# Changing an antibody Fv against a putative secreted protein from Enterobacterales

Target sequence: MGKQQTLLKQAQQAWIALRDADCAFLASGAEGGSMQPMLVSQCMTDKSVERESLLASLLQCEDGDQSCPLPPAN

Starting heavy chain (HC) and light chain (LC), each numbered sequentially: VH: EVQLVESGAEVKKPGSSVKVSCKASGYTLNKYALHWVRQAPGQGLEWMGGILPKFDFTYYAQKFQGRVTITADESTSTAYMELSSLRSEDTAVYYCARYDLRPGSYEVVWGQGTTVTVSS VL: QSALTQPASVSGSLGQSVTISCTGTSSGVLGYHLVSWYQQHPGKAPNLMIYETKRASGVSNRFSGSKSGNTASLTISGLQAEDEADYYCSSSEFLLHHVFGGGTKLTVL

Modelled complex:
Amino acid sequence: MGKQQTLLKQAQQAWIALRDADCAFLASGAEGGSMQPMLVSQCMTDKSVERESLLASLLQCEDGDQSCPLPPAN
Amino acid sequence: EVQLVESGAEVKKPGSSVKVSCKASGYTLNKYALHWVRQAPGQGLEWMGGILPKFDFTYYAQKFQGRVTITADESTSTAYMELSSLRSEDTAVYYCARYDLRPGSYEVVWGQGTTVTVSS
Amino acid sequence: QSALTQPASVSGSLGQSVTISCTGTSSGVLGYHLVSWYQQHPGKAPNLMIYETKRASGVSNRFSGSKSGNTASLTISGLQAEDEADYYCSSSEFLLHHVFGGGTKLTVL
């Protein structure tokens, strides 16, 4: 597995851990209430859509495109 | 116009392998996720795996782990799915699909499907 | 097979509305995974209709999707003959996991 593939795998694993923790934290004000599961679910969905959009954008990067947040792999 | 054209139908014996090709035109293969989905006769859709070609990053459904290999060749604009140790249950139509899930796009383009028949 | 359960068939009359359900087999499955809906006419490849609650490019506003808890729903209003097809929900997580429901055959009466 190349270095970029390994870094992407690690980034996804870390992002999942962050997503889960953030959503648990952001919904903590409703803990024990009937709304807490719904708030966690909405948070998870919103962050997951955002992450898929980011990955889709990274695929669009051209070699040498300085407007792209990440350089393409060689 | 974005198009995915798959290779022709195949008849295979149990225990052999099949490699289906998916030729992309109208877009740059490396810029989009590409998935393989199959459908046995009279059955539902079943996801097999996908690739982010730019990063050569693949992920496979657990059911097919160890039997499926997905690759992409940007120089020929062609993706491949190879399924080994074929069984009669692998008789199906095999689709490639290019996903564009950027906001405002939400589009999936499918190949025409490749019929693979596994029989003695 | 599938962690997503759909009714095998549903039917509705021209001009009516119909709802197709998709339920995860584990508590919270759809709450943590992105849900999509596909339409498939006989002999043809599937078409993406809904990504989460957003319609895919070119899809009529007669199609809408919703999700609550472990259940997602596709609602088709103003049924037309062309809506007769198989419908699949799917649940995905970034190419790490993708699963289709068993499919629902919609018959337009």

Every structure and binding outcome here is predicted, not measured.

## HC L52Y and LC Y32F

Are these changes likely to make the binder stickier toward the target?

Result: No, likely less sticky, so the starting design remains the incumbent. Originally, HC L52 in CDR-H2 rests against target L59, and LC Y32 in CDR-L1 against target M44. The mutant cannot be placed reliably, so contacts cannot explain the decline.

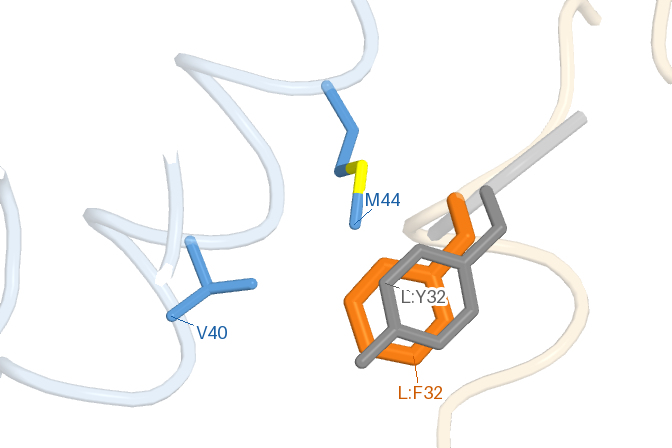
LC Y32F near target V40 and M44, with the old side chain gray, the new one orange and target residues blue. These views use one predicted model apiece and draw its polar contacts as dashes; some don't hold up in repeat predictions, and the text doesn't count them.

## HC F57Y, HC P103Y, LC G28Y and LC L96T

Is it correct to say that this mutant outperforms the incumbent?

Result: Yes, it is predicted to bind better and becomes the incumbent. HC Y103 in CDR-H3 adds a backbone hydrogen bond to target S53, a possible contributor, while HC Y57 keeps an aromatic ring against target L8 and K9. Neither LC Y28 nor LC T96 makes lasting contact. Elsewhere, LC Y32 gains target V40 and S41.

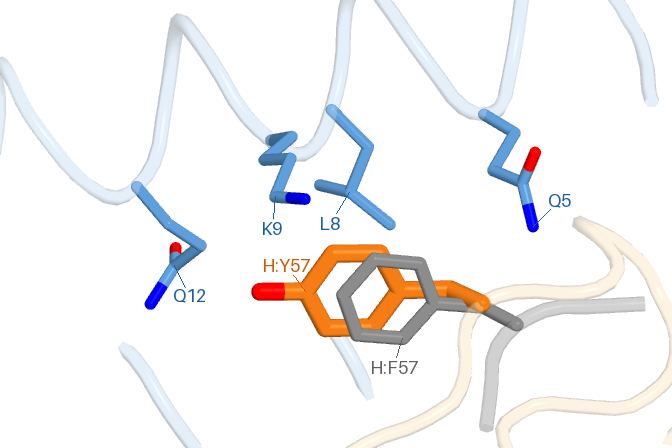
HC F57Y beside target L8 and K9.

## HC A33P and LC F94V

Is this mutant worth pursuing for binding?

Result: Yes, modelled binding improves, and both changes carry forward. In CDR-H1, HC P33 settles against hydrophobic target L59, which alanine only grazes. In CDR-L3, the smaller LC V94 keeps target W15, R51 and E52, trading Q12 and L55 for S48. Either change may improve the fit.

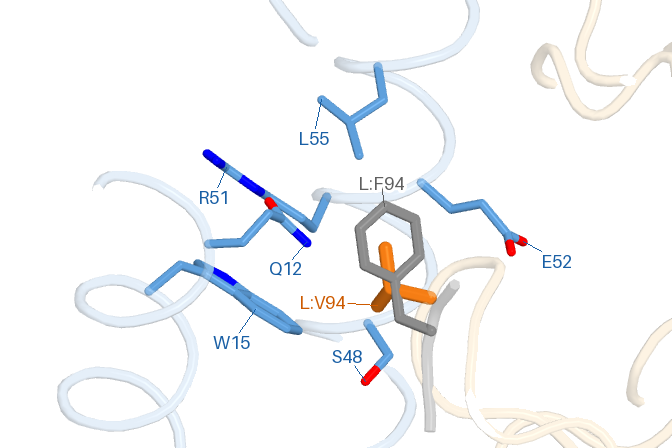
LC F94V among target W15, S48, R51 and E52.

## HC L29F and HC R102N

Might this mutant be expected to bind more poorly?

Result: No, predicted binding is similar, and the incumbent stays. HC R102 lies against target A56 and Q60, which the shorter asparagine hardly reaches. HC position 29 stays off the interface. New packing elsewhere, including HC L52 against target L55, may compensate.

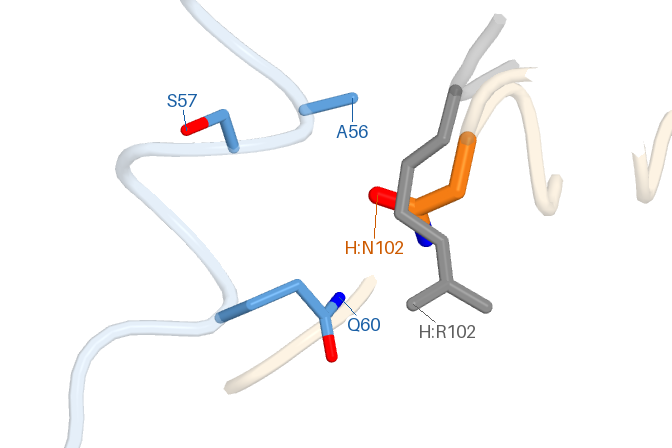
HC R102N near target A56 and Q60.

## HC D56G and LC V29D

Before ordering this mutant, should you expect better or worse binding?

Result: Neither; predicted binding is about the same, and the incumbent stays. HC G56 keeps the backbone hydrogen bond to target Q5 but loses the side-chain bond and packing, suggesting that the aspartate is dispensable. LC position 29 makes no stable contact either way.

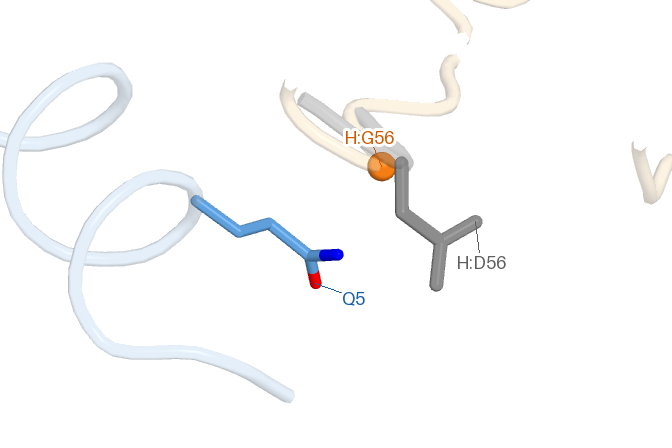
HC D56G beside target Q5.

## HC F55P and LC E93Q

With these changes, would the binder hold the target more firmly?

Result: No, far less firmly in the prediction, so both are dropped. HC F55 covers target Q4, L8, L58 and L59; proline makes other contacts but loses the last two leucines. Neutral LC Q93 gives up the salt bridge to target R19. Lost hydrophobic packing, lost charge pairing or both may be responsible.

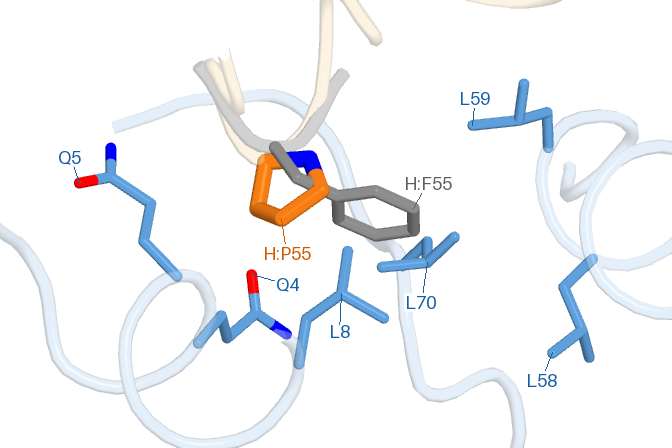
HC F55P among target L8, L58 and L59.

## HC K54T and LC V94I

Is this pair likely to make the binder stickier?

Result: No, it is predicted to be much less sticky, and the incumbent stays. HC K54 lies along target L59 and hydrogen-bonds to the target C61 backbone; the shorter threonine loses that bond and most of the packing. LC I94 loses target R51. Either could matter.

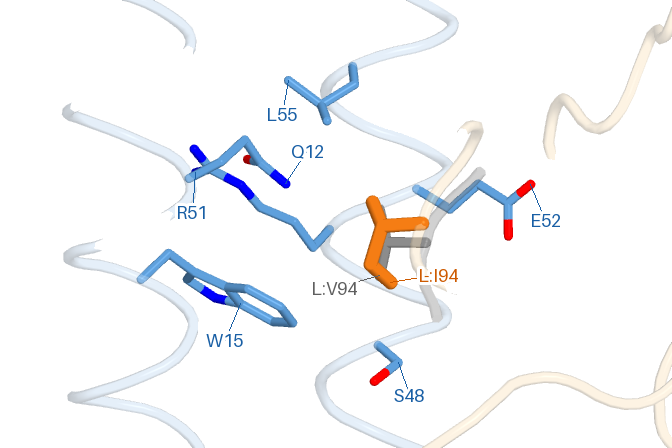
LC V94I near target W15, R51 and E52.

## HC N30A, HC K54R, LC Y32L and LC V94E

Is it fair to say that this mutant outperforms the incumbent?

Result: No, it is predicted to underperform by a wide margin and is dropped. HC R54 bonds to the backbone of target L59 instead of C61. LC L32 loses the ring's packing against target V40, S41 and M44. LC E94 loses target S48 and E52, perhaps repelled by the latter's like charge. HC position 30 still only brushes target L59.

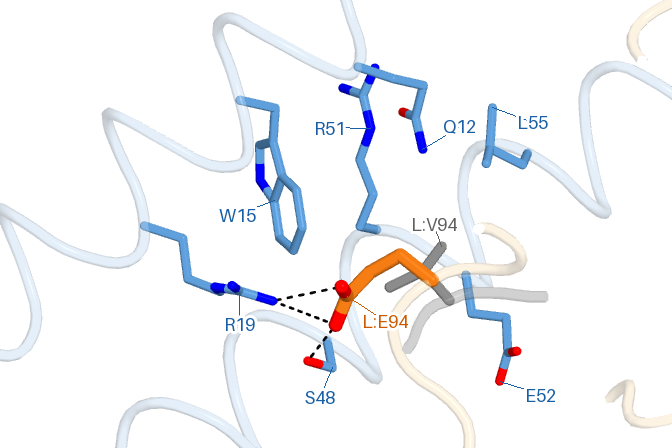
LC V94E near target W15, S48, R51 and E52.

## HC Y57D and LC E52D

Does this mutant merit pursuing for binding?

Result: No, computed binding is far worse, and the incumbent stays. HC D57 gains a salt bridge with target K9, but replacing a ring with a charge beside hydrophobic target L8 may cost more. LC position 52, in CDR-L2, still skims target T45 and V49, while neighbouring LC Y51 loses its hydrogen bond to target E52.

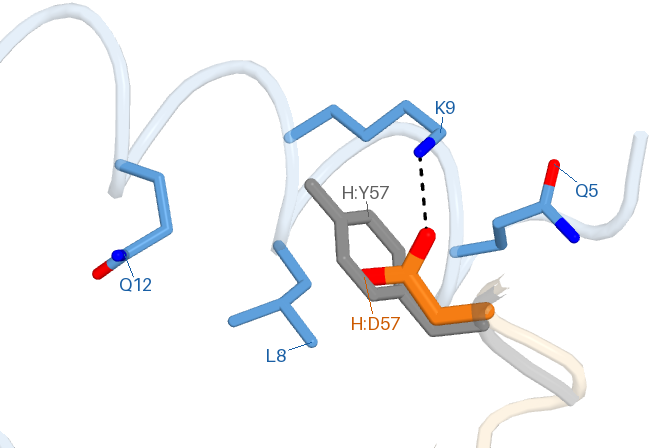
HC Y57D beside target Q5, L8 and K9.

## HC L52V, HC R102Y, HC Y103P and LC H33G

Might poorer binding be expected from this mutant?

Result: No, similar binding is expected, and the incumbent stays. HC V52 preserves hydrophobic contact with target L59, and HC Y102 keeps target A56 but loses Q60. HC Y103 and LC H33 have only glancing contacts to lose in the incumbent. New CDR-L3 contacts with target L8 and Q12 may offset the losses.

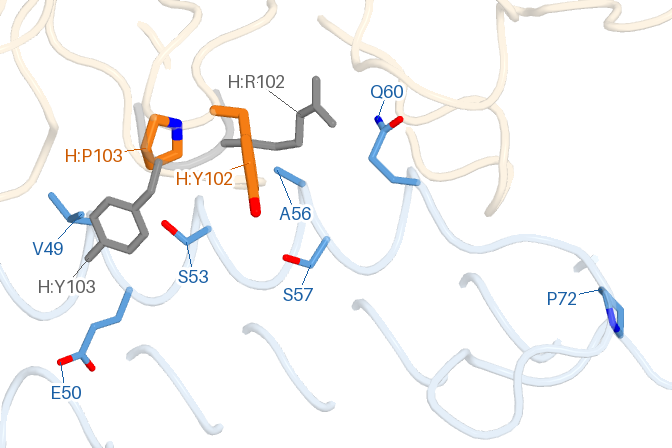
HC R102Y and HC Y103P near target S53, A56 and Q60.

## LC A56P and LC E93D

If you order this mutant, is it likely to bind better or worse?

Result: Neither; it is predicted to match the incumbent, which stays. LC D93 retains the salt bridge to target R19, suggesting that charge matters more than length here. LC position 56 remains off the interface.

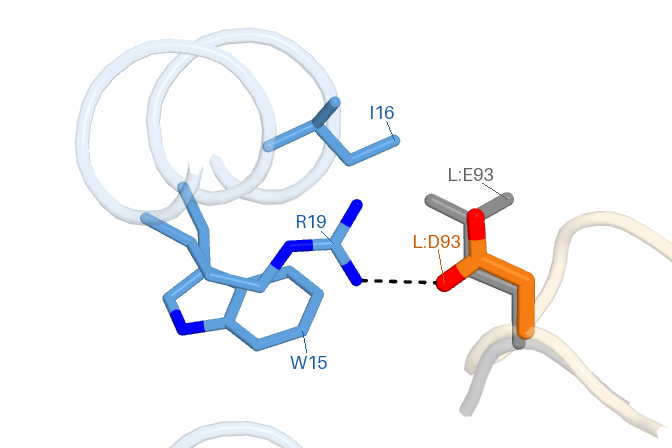
LC E93D near target W15, I16 and R19.

## HC Y106R, LC L34I, LC E93D and LC V94F

Would these changes give the binder a firmer hold?

Result: No, the modelled hold is far weaker, and none is kept. LC F94 loses target W15, S48 and R51 while gaining L55, so its bulk may fit poorly. LC I34 trades target T45 for V49, and HC R106 loses a faint contact with target V49. LC D93 still pairs with target R19, making it a less likely cause.

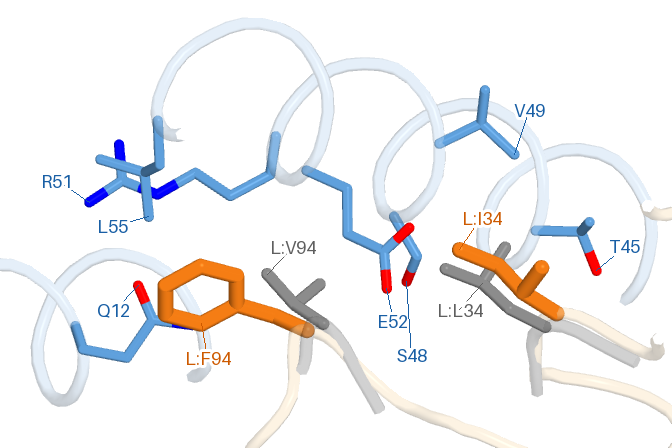
LC V94F and LC L34I near target S48, V49, E52 and L55.

## LC L95Y and LC H97D

Are these changes likely to yield a stickier binder?

Result: Yes, it is predicted to be stickier and becomes the incumbent. Like the leucine, LC Y95 lies against target E52 and L55. In place of a hydrogen bond from its own backbone, it bonds to both the backbone and side chain of target E52. That plausibly helps, although LC D97, without stable contact, could act indirectly.

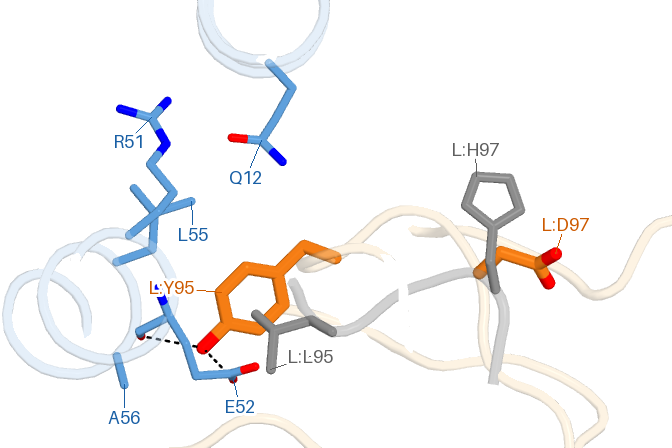
LC L95Y and LC H97D with target E52 and L55.

## HC Y32F and LC E52S

Is it accurate to say that this mutant outperforms the incumbent?

Result: No, it is predicted to underperform and is dropped. The short LC S52 loses glutamate's packing against target T45, while HC position 32 still just grazes target L59 and Q60. Elsewhere, HC Y103 loses packing against target V49 and S53, so the cost may be partly indirect.

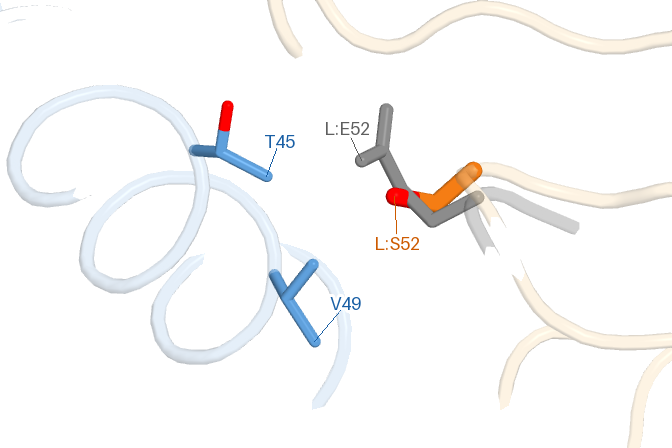
LC E52S near target T45 and V49.

## HC L52W and LC Y95T

Is this pair worth pursuing for binding?

Result: No, predicted binding is worse, and the incumbent stays. The larger HC W52 adds target L55 and A56 to its L59 contact. LC T95 leaves target E52 and L55 and bonds to Q12 instead. The lost tyrosine contacts may outweigh the added packing, or tryptophan may crowd the site.

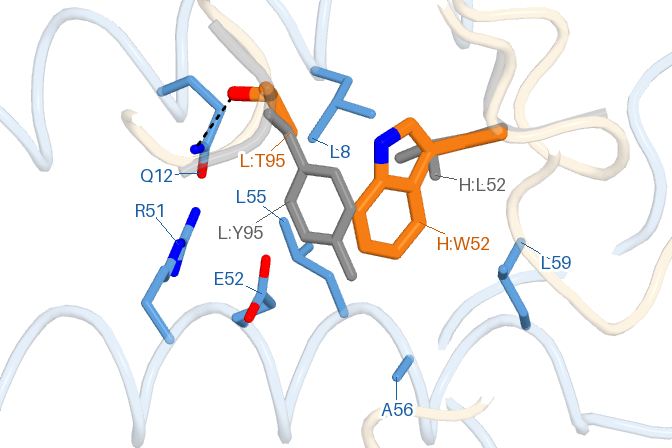
LC Y95T and HC L52W near target Q12, E52, L55 and L59.

## The design with HC A33P, F57Y and P103Y, and LC G28Y, F94V, L95Y, L96T and H97D

The best design has a confidently modelled interface and is predicted to bind far better than the start.

Its sequence: VH: EVQLVESGAEVKKPGSSVKVSCKASGYTLNKYPLHWVRQAPGQGLEWMGGILPKFDYTYYAQKFQGRVTITADESTSTAYMELSSLRSEDTAVYYCARYDLRYGSYEVVWGQGTTVTVSS VL: QSALTQPASVSGSLGQSVTISCTGTSSYVLGYHLVSWYQQHPGKAPNLMIYETKRASGVSNRFSGSKSGNTASLTISGLQAEDEADYYCSSSEVYTDHVFGGGTKLTVL

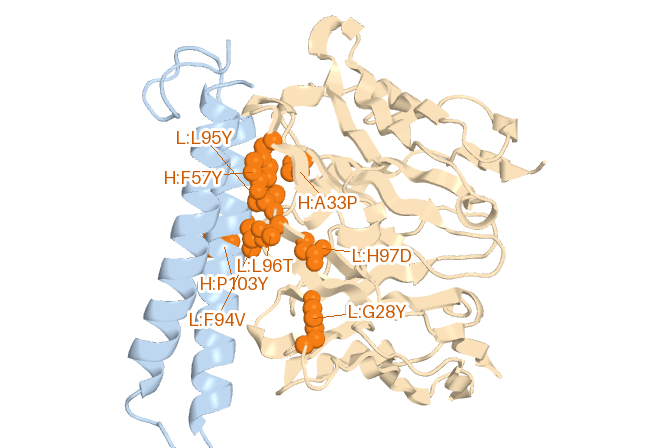
The final complex, with the target pale blue, the binder pale orange and side chains that differ from the start as orange spheres.

## What this target wants

Every mutant combines changes, so preferences at single positions are inferences.

Around target L8, L58 and L59, the predictions favor hydrophobic cover: aromatic rings at HC 55 and 57, proline at HC 33, and leucine or valine at HC 52. They also favor HC K54, which reaches the target C61 backbone.

On the light chain, they favor Y32 against target V40, S41 and M44, an acid at 93 for target R19, compact V94 beside target W15 and R51, and Y95 bonding to target E52.

The predictions tolerate the replacements tried at HC 56 and 102. They disfavor mutants that put large rings at HC 52, remove the rings at HC 55 or 57, neutralize LC 93, shorten LC E52, or replace HC K54 or LC Y32, V94 or Y95.